# Substitutions in a minibinder for Stage VI sporulation protein F

Target, Stage VI sporulation protein F: MNRDFSKDALNAINKKTGKNITPGAVKKLASTVKPGTTQNEAQLRQLIKQVSAMAKVPVTEATVQEIVNTVKKGGTGSGTMESLMKMLMKK

Starting binder: SAARARRVFNIISTAAELLILIAAEMPGLEKVVDQLQEVVRDAYRDARREGGPSEEISMKLMRRTFNVLGNNGQKDLKDIFIRLLYLLHASQ

The predicted pose of the binder on its target:
Amino acid sequence: MNRDFSKDALNAINKKTGKNITPGAVKKLASTVKPGTTQNEAQLRQLIKQVSAMAKVPVTEATVQEIVNTVKKGGTGSGTMESLMKMLMKK
Amino acid sequence: SAARARRVFNIISTAAELLILIAAEMPGLEKVVDQLQEVVRDAYRDARREGGPSEEISMKLMRRTFNVLGNNGQKDLKDIFIRLLYLLHASQ
Repeated sequence: MNRDFSKDALNAINKKTGKNITPGAVKKLASTVKPGTTQNEAQLRQLIKQVSAMAKVPVTEATVQEIVNTVKKGGTGSGTMESLMKMLMKK
Repeated sequence: SAARARRVFNIISTAAELLILIAAEMPGLEKVVDQLQEVVRDAYRDARREGGPSEEISMKLMRRTFNVLGNNGQKDLKDIFIRLLYLLHASQ
């Protein structure tokens, strides 16, 4: 809030990624994060849309479904992390 | 390959950096912010010491990020981190 270092950090992220993520988009997303995680699929999909809007990345329904499935696993084990790494390595 | 390792590291570090900025806007999460900043700093230092990021450095960064969030009961931030990984990957 009164942390001006956030603007510098966000500018560095945008330079690194070629994106134009704004401080307002970050604040808006942060304001929607609530304790007591919503578990119904509609609320999960709403959060995905909010994160997609912040990151300015359009998302396909297939990608939405993958994210929902991964989030629902909720795993604390290495299997979730290995699945994410495998996904990231595909390119 | 070194190019793939760089891309993977950039995705994970960017997701963690965005997560830090999000957490910084939330009241009462100063400890989480501090711990995540340390995790990210350590990952960049490790990458510099080894002449570039590796799969092992990226896995350590991801594991430590998940551990900070889990130890602090931050299920919603964990969900956001996973979403960021998918979205940043899809934008490549």

Every statement about binding rests on a predicted interface score, and the structures too were computed, not measured.

## The target's methionine-rich end

Round 1 made the substitution Met62Tyr in binder helix 3, where methionine had rested against target Met81, Leu84 and Met85. The variant was predicted to bind more weakly, so the starting design remained the current lead. Tyrosine kept those neighbours and hydrogen-bonded to the Met81 backbone, but binder Val8 and Ile11 lost contact with target Leu88. The rigid ring may have disturbed the packing of helix 1.

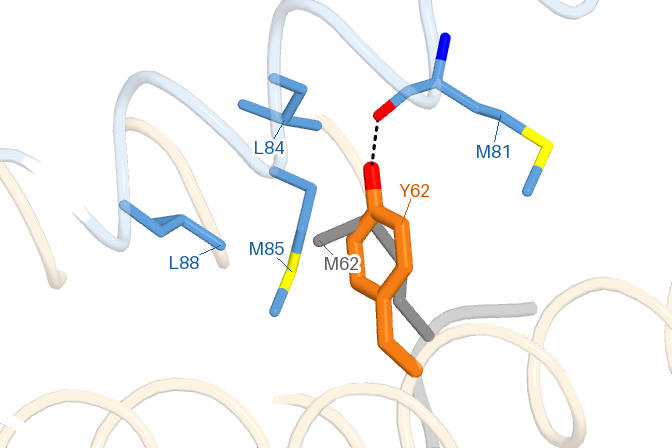
Met62Tyr, with the old side chain in gray, the new one in orange, and target Met81, Leu84, Met85 and Leu88 in blue. These views use one predicted model apiece and draw its polar contacts as dashes; the text follows the consensus of the predictions, so the two can differ.

Round 2 tested Tyr86Lys in helix 4. The tyrosine had touched target Glu66, Ile67, Thr70, Leu84 and Met87 and hydrogen-bonded to Thr70. This design was far inferior by the score and was dropped. Lysine retained the hydrogen bond but no longer packed against Glu66 or Thr70, suggesting that a thin, charged chain could not replace a broad ring in this largely nonpolar site.

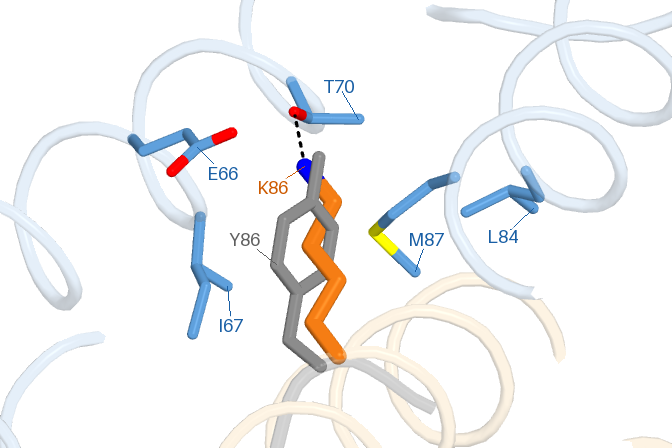
Tyr86Lys beside target Glu66, Ile67, Thr70, Leu84 and Met87.

Round 3 replaced the same tyrosine with an uncharged residue, Tyr86Met. The variant was predicted to bind far worse than the current lead. Methionine reached all the tyrosine's neighbours but made no hydrogen bond to target Thr70. Nonpolar contact alone was apparently insufficient without the ring and its polar group.

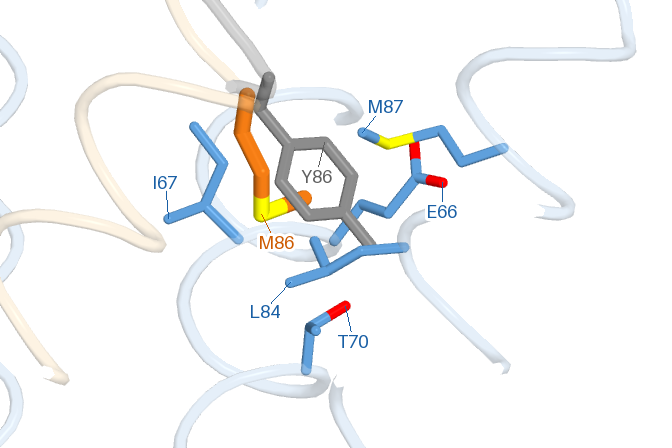
Tyr86Met beside target Glu66, Ile67, Thr70, Leu84 and Met87.

Round 4 introduced His89Phe near the end of helix 4. Histidine had lain against target Met87, Leu88 and Lys91, hydrogen-bonding to the Met87 backbone and, through its own backbone, to Lys91. The design was expected to be a much weaker binder and was set aside. Phenylalanine preserved the packing but neither bond, so the polar interactions probably mattered more than the presence of a ring.

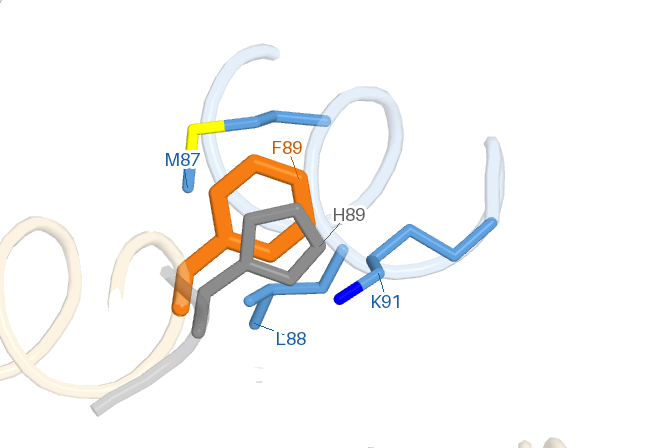
His89Phe with target Met87, Leu88 and Lys91.

In round 5, Phe66Glu replaced a helix 3 ring that had covered target Met81 and Leu84. By the model, this variant was less likely to bind than the current lead. Glutamate touched only Met81, and placing a carboxylate against these hydrophobic side chains probably carried a desolvation cost.

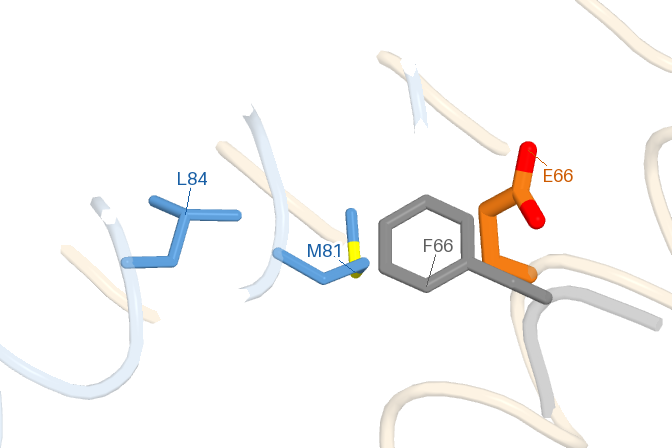
Phe66Glu with target Met81 and Leu84.

Round 6 returned to the histidine beside target Met87, Leu88 and Lys91 with His89Met. It was predicted to bind far more weakly and was discarded. Methionine contacted only Met87 and Leu88, and both hydrogen bonds were again absent. A rigid and a flexible nonpolar replacement thus pointed to the same likely need for a hydrogen-bond donor.

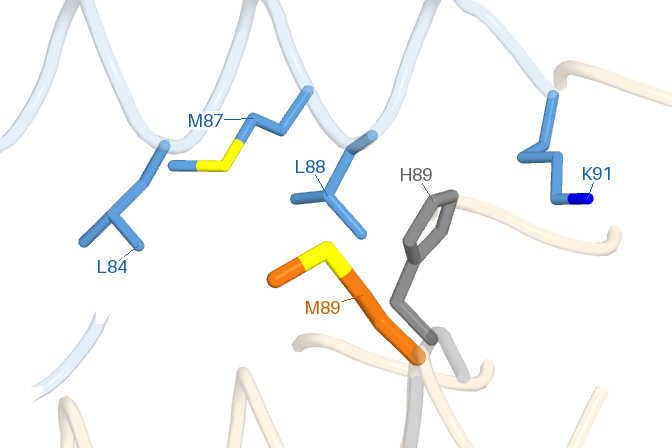
His89Met with target Leu84, Met87, Leu88 and Lys91.

Round 7 tried Met59Phe in helix 3, where methionine had touched target Met85. The variant was comparable by the score, and the current lead stood. Phenylalanine reached target Met81 as well, but this position seemed to accept either hydrophobic shape without rewarding the added contact.

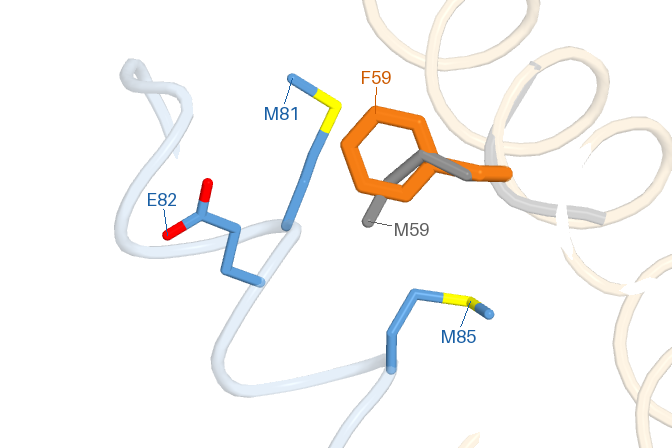
Met59Phe near target Met81, Glu82 and Met85.

Round 8 made Val8Ser in helix 1, whose valine had nestled among target Met85, Leu88 and Met89. The design was predicted to bind worse and was not kept. Serine stayed beside Leu88 and Met89 but lost Met85, and was probably too small and polar for this patch.

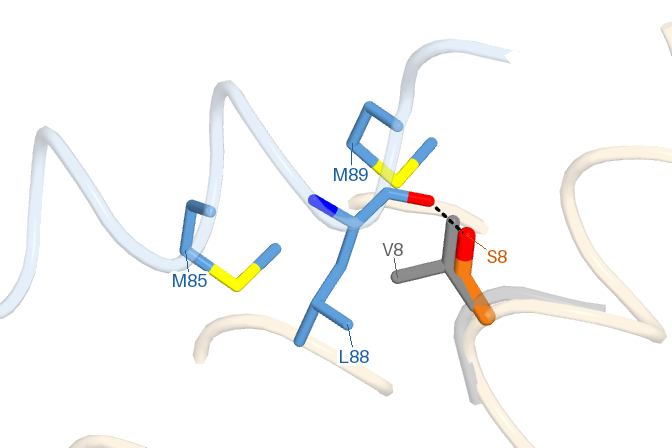
Val8Ser among target Met85, Leu88 and Met89.

## The target's N-terminal helices and adjoining loop

Round 9 shortened a helix 1 side chain with Leu18Val. Leucine had contacted target Ile13 and Ile21. By the model, the variant was far less likely to bind than the current lead. Valine reached only Ile13, and binder Ile22 lost contact with target Met54. Shorter reach was a plausible cause, perhaps compounded by valine's lower helix propensity.

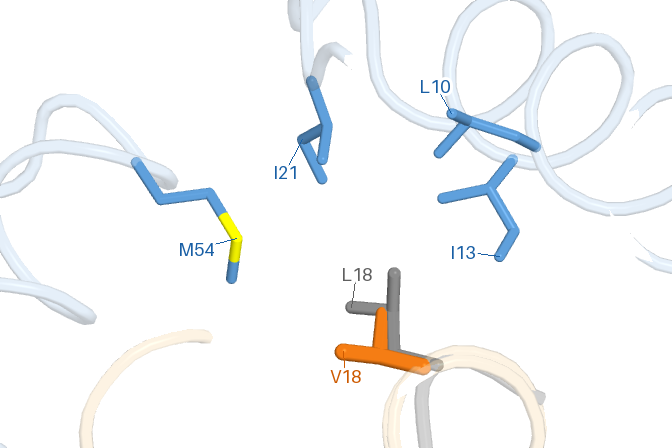
Leu18Val near target Leu10, Ile13, Ile21 and Met54.

Round 10 lengthened a helix 4 side chain with Asp76Glu. Aspartate had touched target Val33 and hydrogen-bonded to Thr37 in the same loop. The variant was predicted to bind more tightly and became the current lead. Glutamate lay along target Val33, Lys34 and Pro35 and exchanged the Thr37 bond for one to the Gly36 backbone. The extra methylene probably let the same charged group fit the loop more closely.

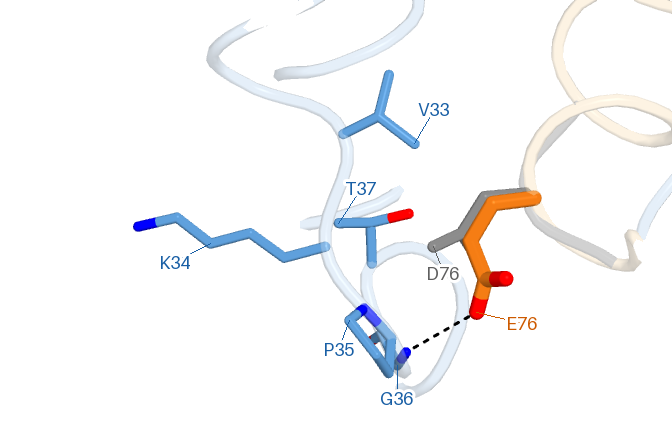
Asp76Glu beside target Val33, Lys34, Pro35, Gly36 and Thr37.

Round 11 added Ser13Ile to this new lead, replacing a helix 1 serine that had hydrogen-bonded to target Lys16. The result was inferior by the score, so serine stayed. Isoleucine only grazed the lysine, and the likely cost was removing a polar partner from its charged tip while offering little packing in return.

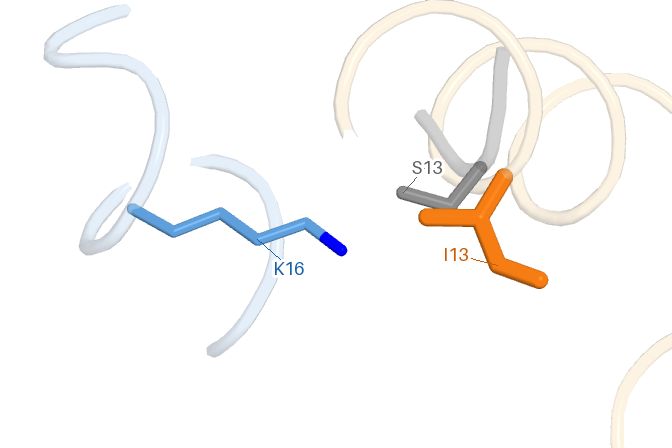
Ser13Ile beside target Lys16.

## The central hydrophobic surface and its rim

Round 12 tested Arg83Ile in helix 4, where arginine had lain against target Leu47, Ile48, Val51 and Ile67. The design was expected to be a much stronger binder and became the current lead, with Glu76 retained. Isoleucine touched the same residues, while binder Lys75 gained hydrogen bonds to target Thr38 and binder Thr14 met target Thr17. Removing a charge from these nonpolar surroundings probably eased burial and let the binder settle closer.

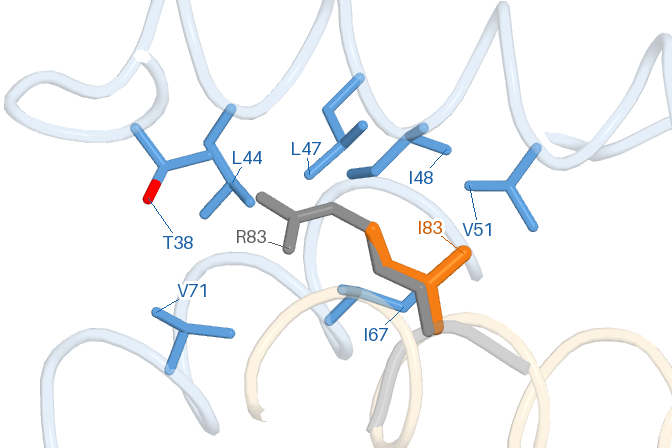
Arg83Ile with target Thr38, Leu44, Leu47, Ile48, Val51, Ile67 and Val71.

Round 13 placed Gln92Trp at the binder's C-terminus, where glutamine had only brushed target Lys91. The variant was predicted to bind about as well and was not adopted. Tryptophan leaned on target Lys16 and Thr17, but binder Thr14 lost Thr17, and binder Leu88 and Ser91 lost target Lys19. The gains and losses may have cancelled.

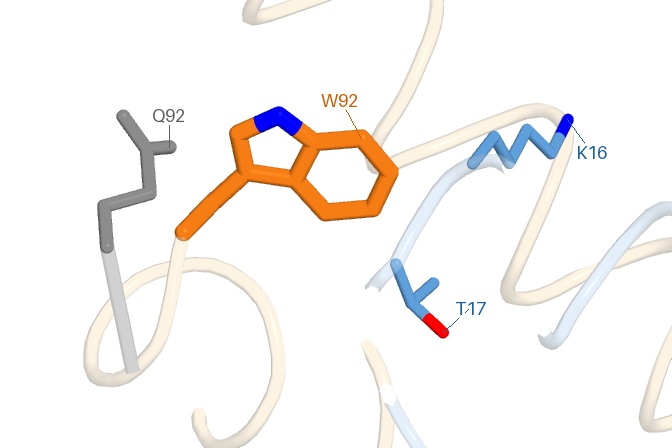
Gln92Trp with target Lys16 and Thr17.

In round 14, Ile83Met altered the recently installed residue facing target Leu47, Ile48, Val51 and Ile67. The design was roughly level by the score, so isoleucine remained. Methionine held all these partners except Ile67. This suggested that nonpolar character mattered more here than exact shape.

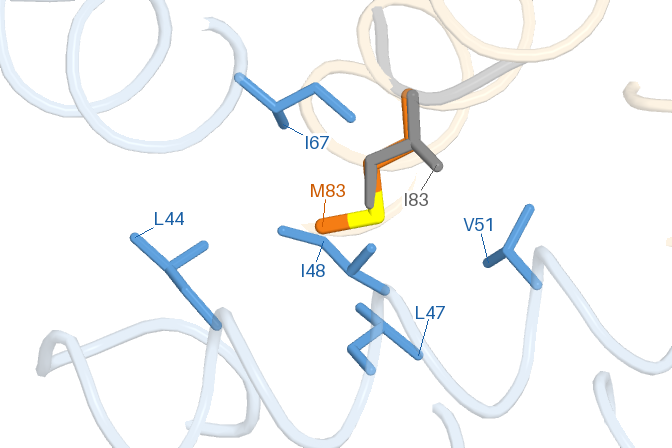
Ile83Met among target Leu44, Leu47, Ile48, Val51 and Ile67.

Round 15 reversed a charge in helix 3 with Glu55Arg. Glutamate had rested on target Met89. By the model, the variant was about as likely to bind, and the current lead was unchanged. Arginine formed a salt bridge with target Glu82 and touched Met85 instead of Met89. The contacts did not explain why the new ion pair brought no benefit.

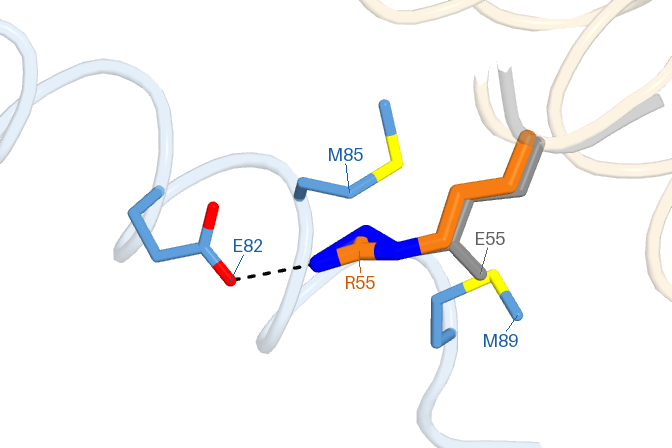
Glu55Arg near target Glu82, Met85 and Met89.

Round 16 enlarged a helix 4 residue with Ile80Phe. Isoleucine had fitted against target Val33, Leu47 and Val51. The variant was predicted to bind more weakly and was rejected. Phenylalanine lost Leu47, while binder Glu76 parted from target Val33 and binder Ile83 from target Ile67. The ring was probably too bulky to sit there without shifting its neighbours.

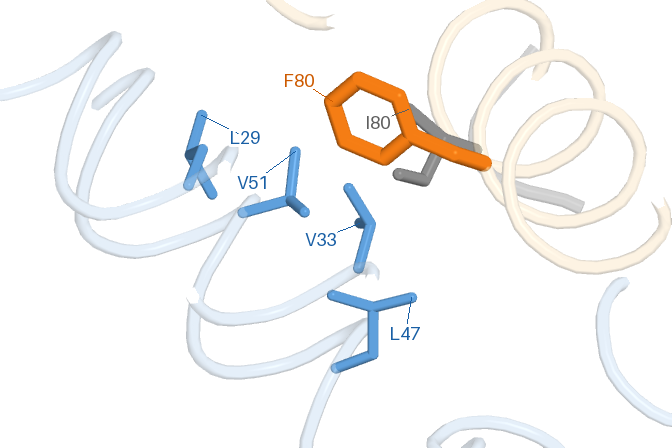
Ile80Phe among target Leu29, Val33, Leu47 and Val51.

Round 17 tried Tyr86Trp in helix 4. In the current lead, tyrosine had contacted target Thr63, Glu66, Ile67, Thr70, Leu84 and Met87, with its hydrogen bond to Thr70. The variant was expected to be a similarly strong binder, and tyrosine was retained. Tryptophan gave up packing against Thr70 and Leu84 but kept the hydrogen bond. Unlike lysine or methionine, it combined an aromatic surface with a donor, which probably explained why it was tolerated.

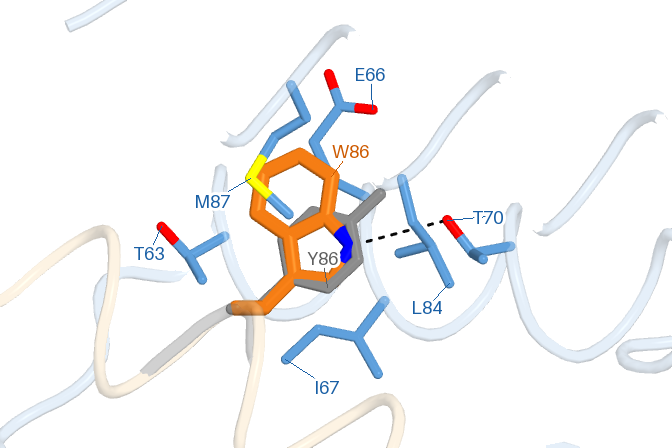
Tyr86Trp beside target Thr63, Glu66, Ile67, Thr70, Leu84 and Met87.

## The interface as a whole

The best design carried Asp76Glu + Arg83Ile and was predicted to bind far more tightly than the start, with a confidently modelled interface.

Final binder: SAARARRVFNIISTAAELLILIAAEMPGLEKVVDQLQEVVRDAYRDARREGGPSEEISMKLMRRTFNVLGNNGQKELKDIFIILLYLLHASQ

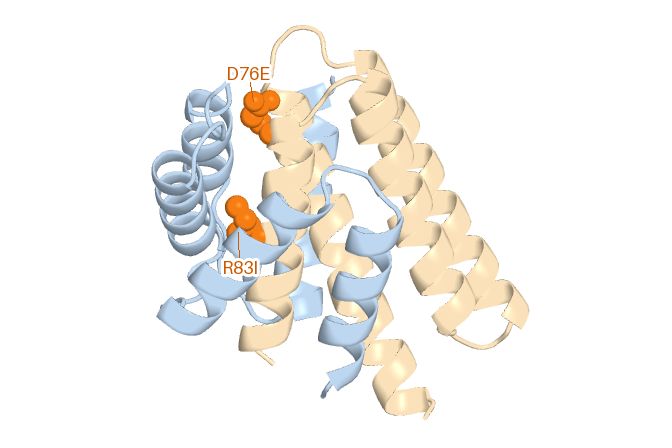
The final complex, with the target in pale blue, the binder in pale orange, and the substituted Glu76 and Ile83 side chains as orange spheres.

The predictions favored a binder whose helix 4 met the target's central hydrophobic surface with uncharged, well-fitting side chains: isoleucine or methionine at position 83, and isoleucine over phenylalanine at 80. On the same helix, they favored a hydrogen-bonding aromatic at 86, histidine at 89, and glutamate at 76 to reach along the target's loop. Elsewhere on the binder, Val8, Leu18, Met62 and Phe66 supplied the preferred nonpolar packing, and Ser13 gave target Lys16 a polar partner. Binder positions 55, 59 and 92 tolerated the substitutions tried without a predicted gain.

The predictions disfavored charged or small polar residues on hydrophobic patches, a shorter side chain at binder position 18, bulky rings at 62 and 80, and nonpolar replacements that removed the hydrogen bonds at 13, 86 or 89.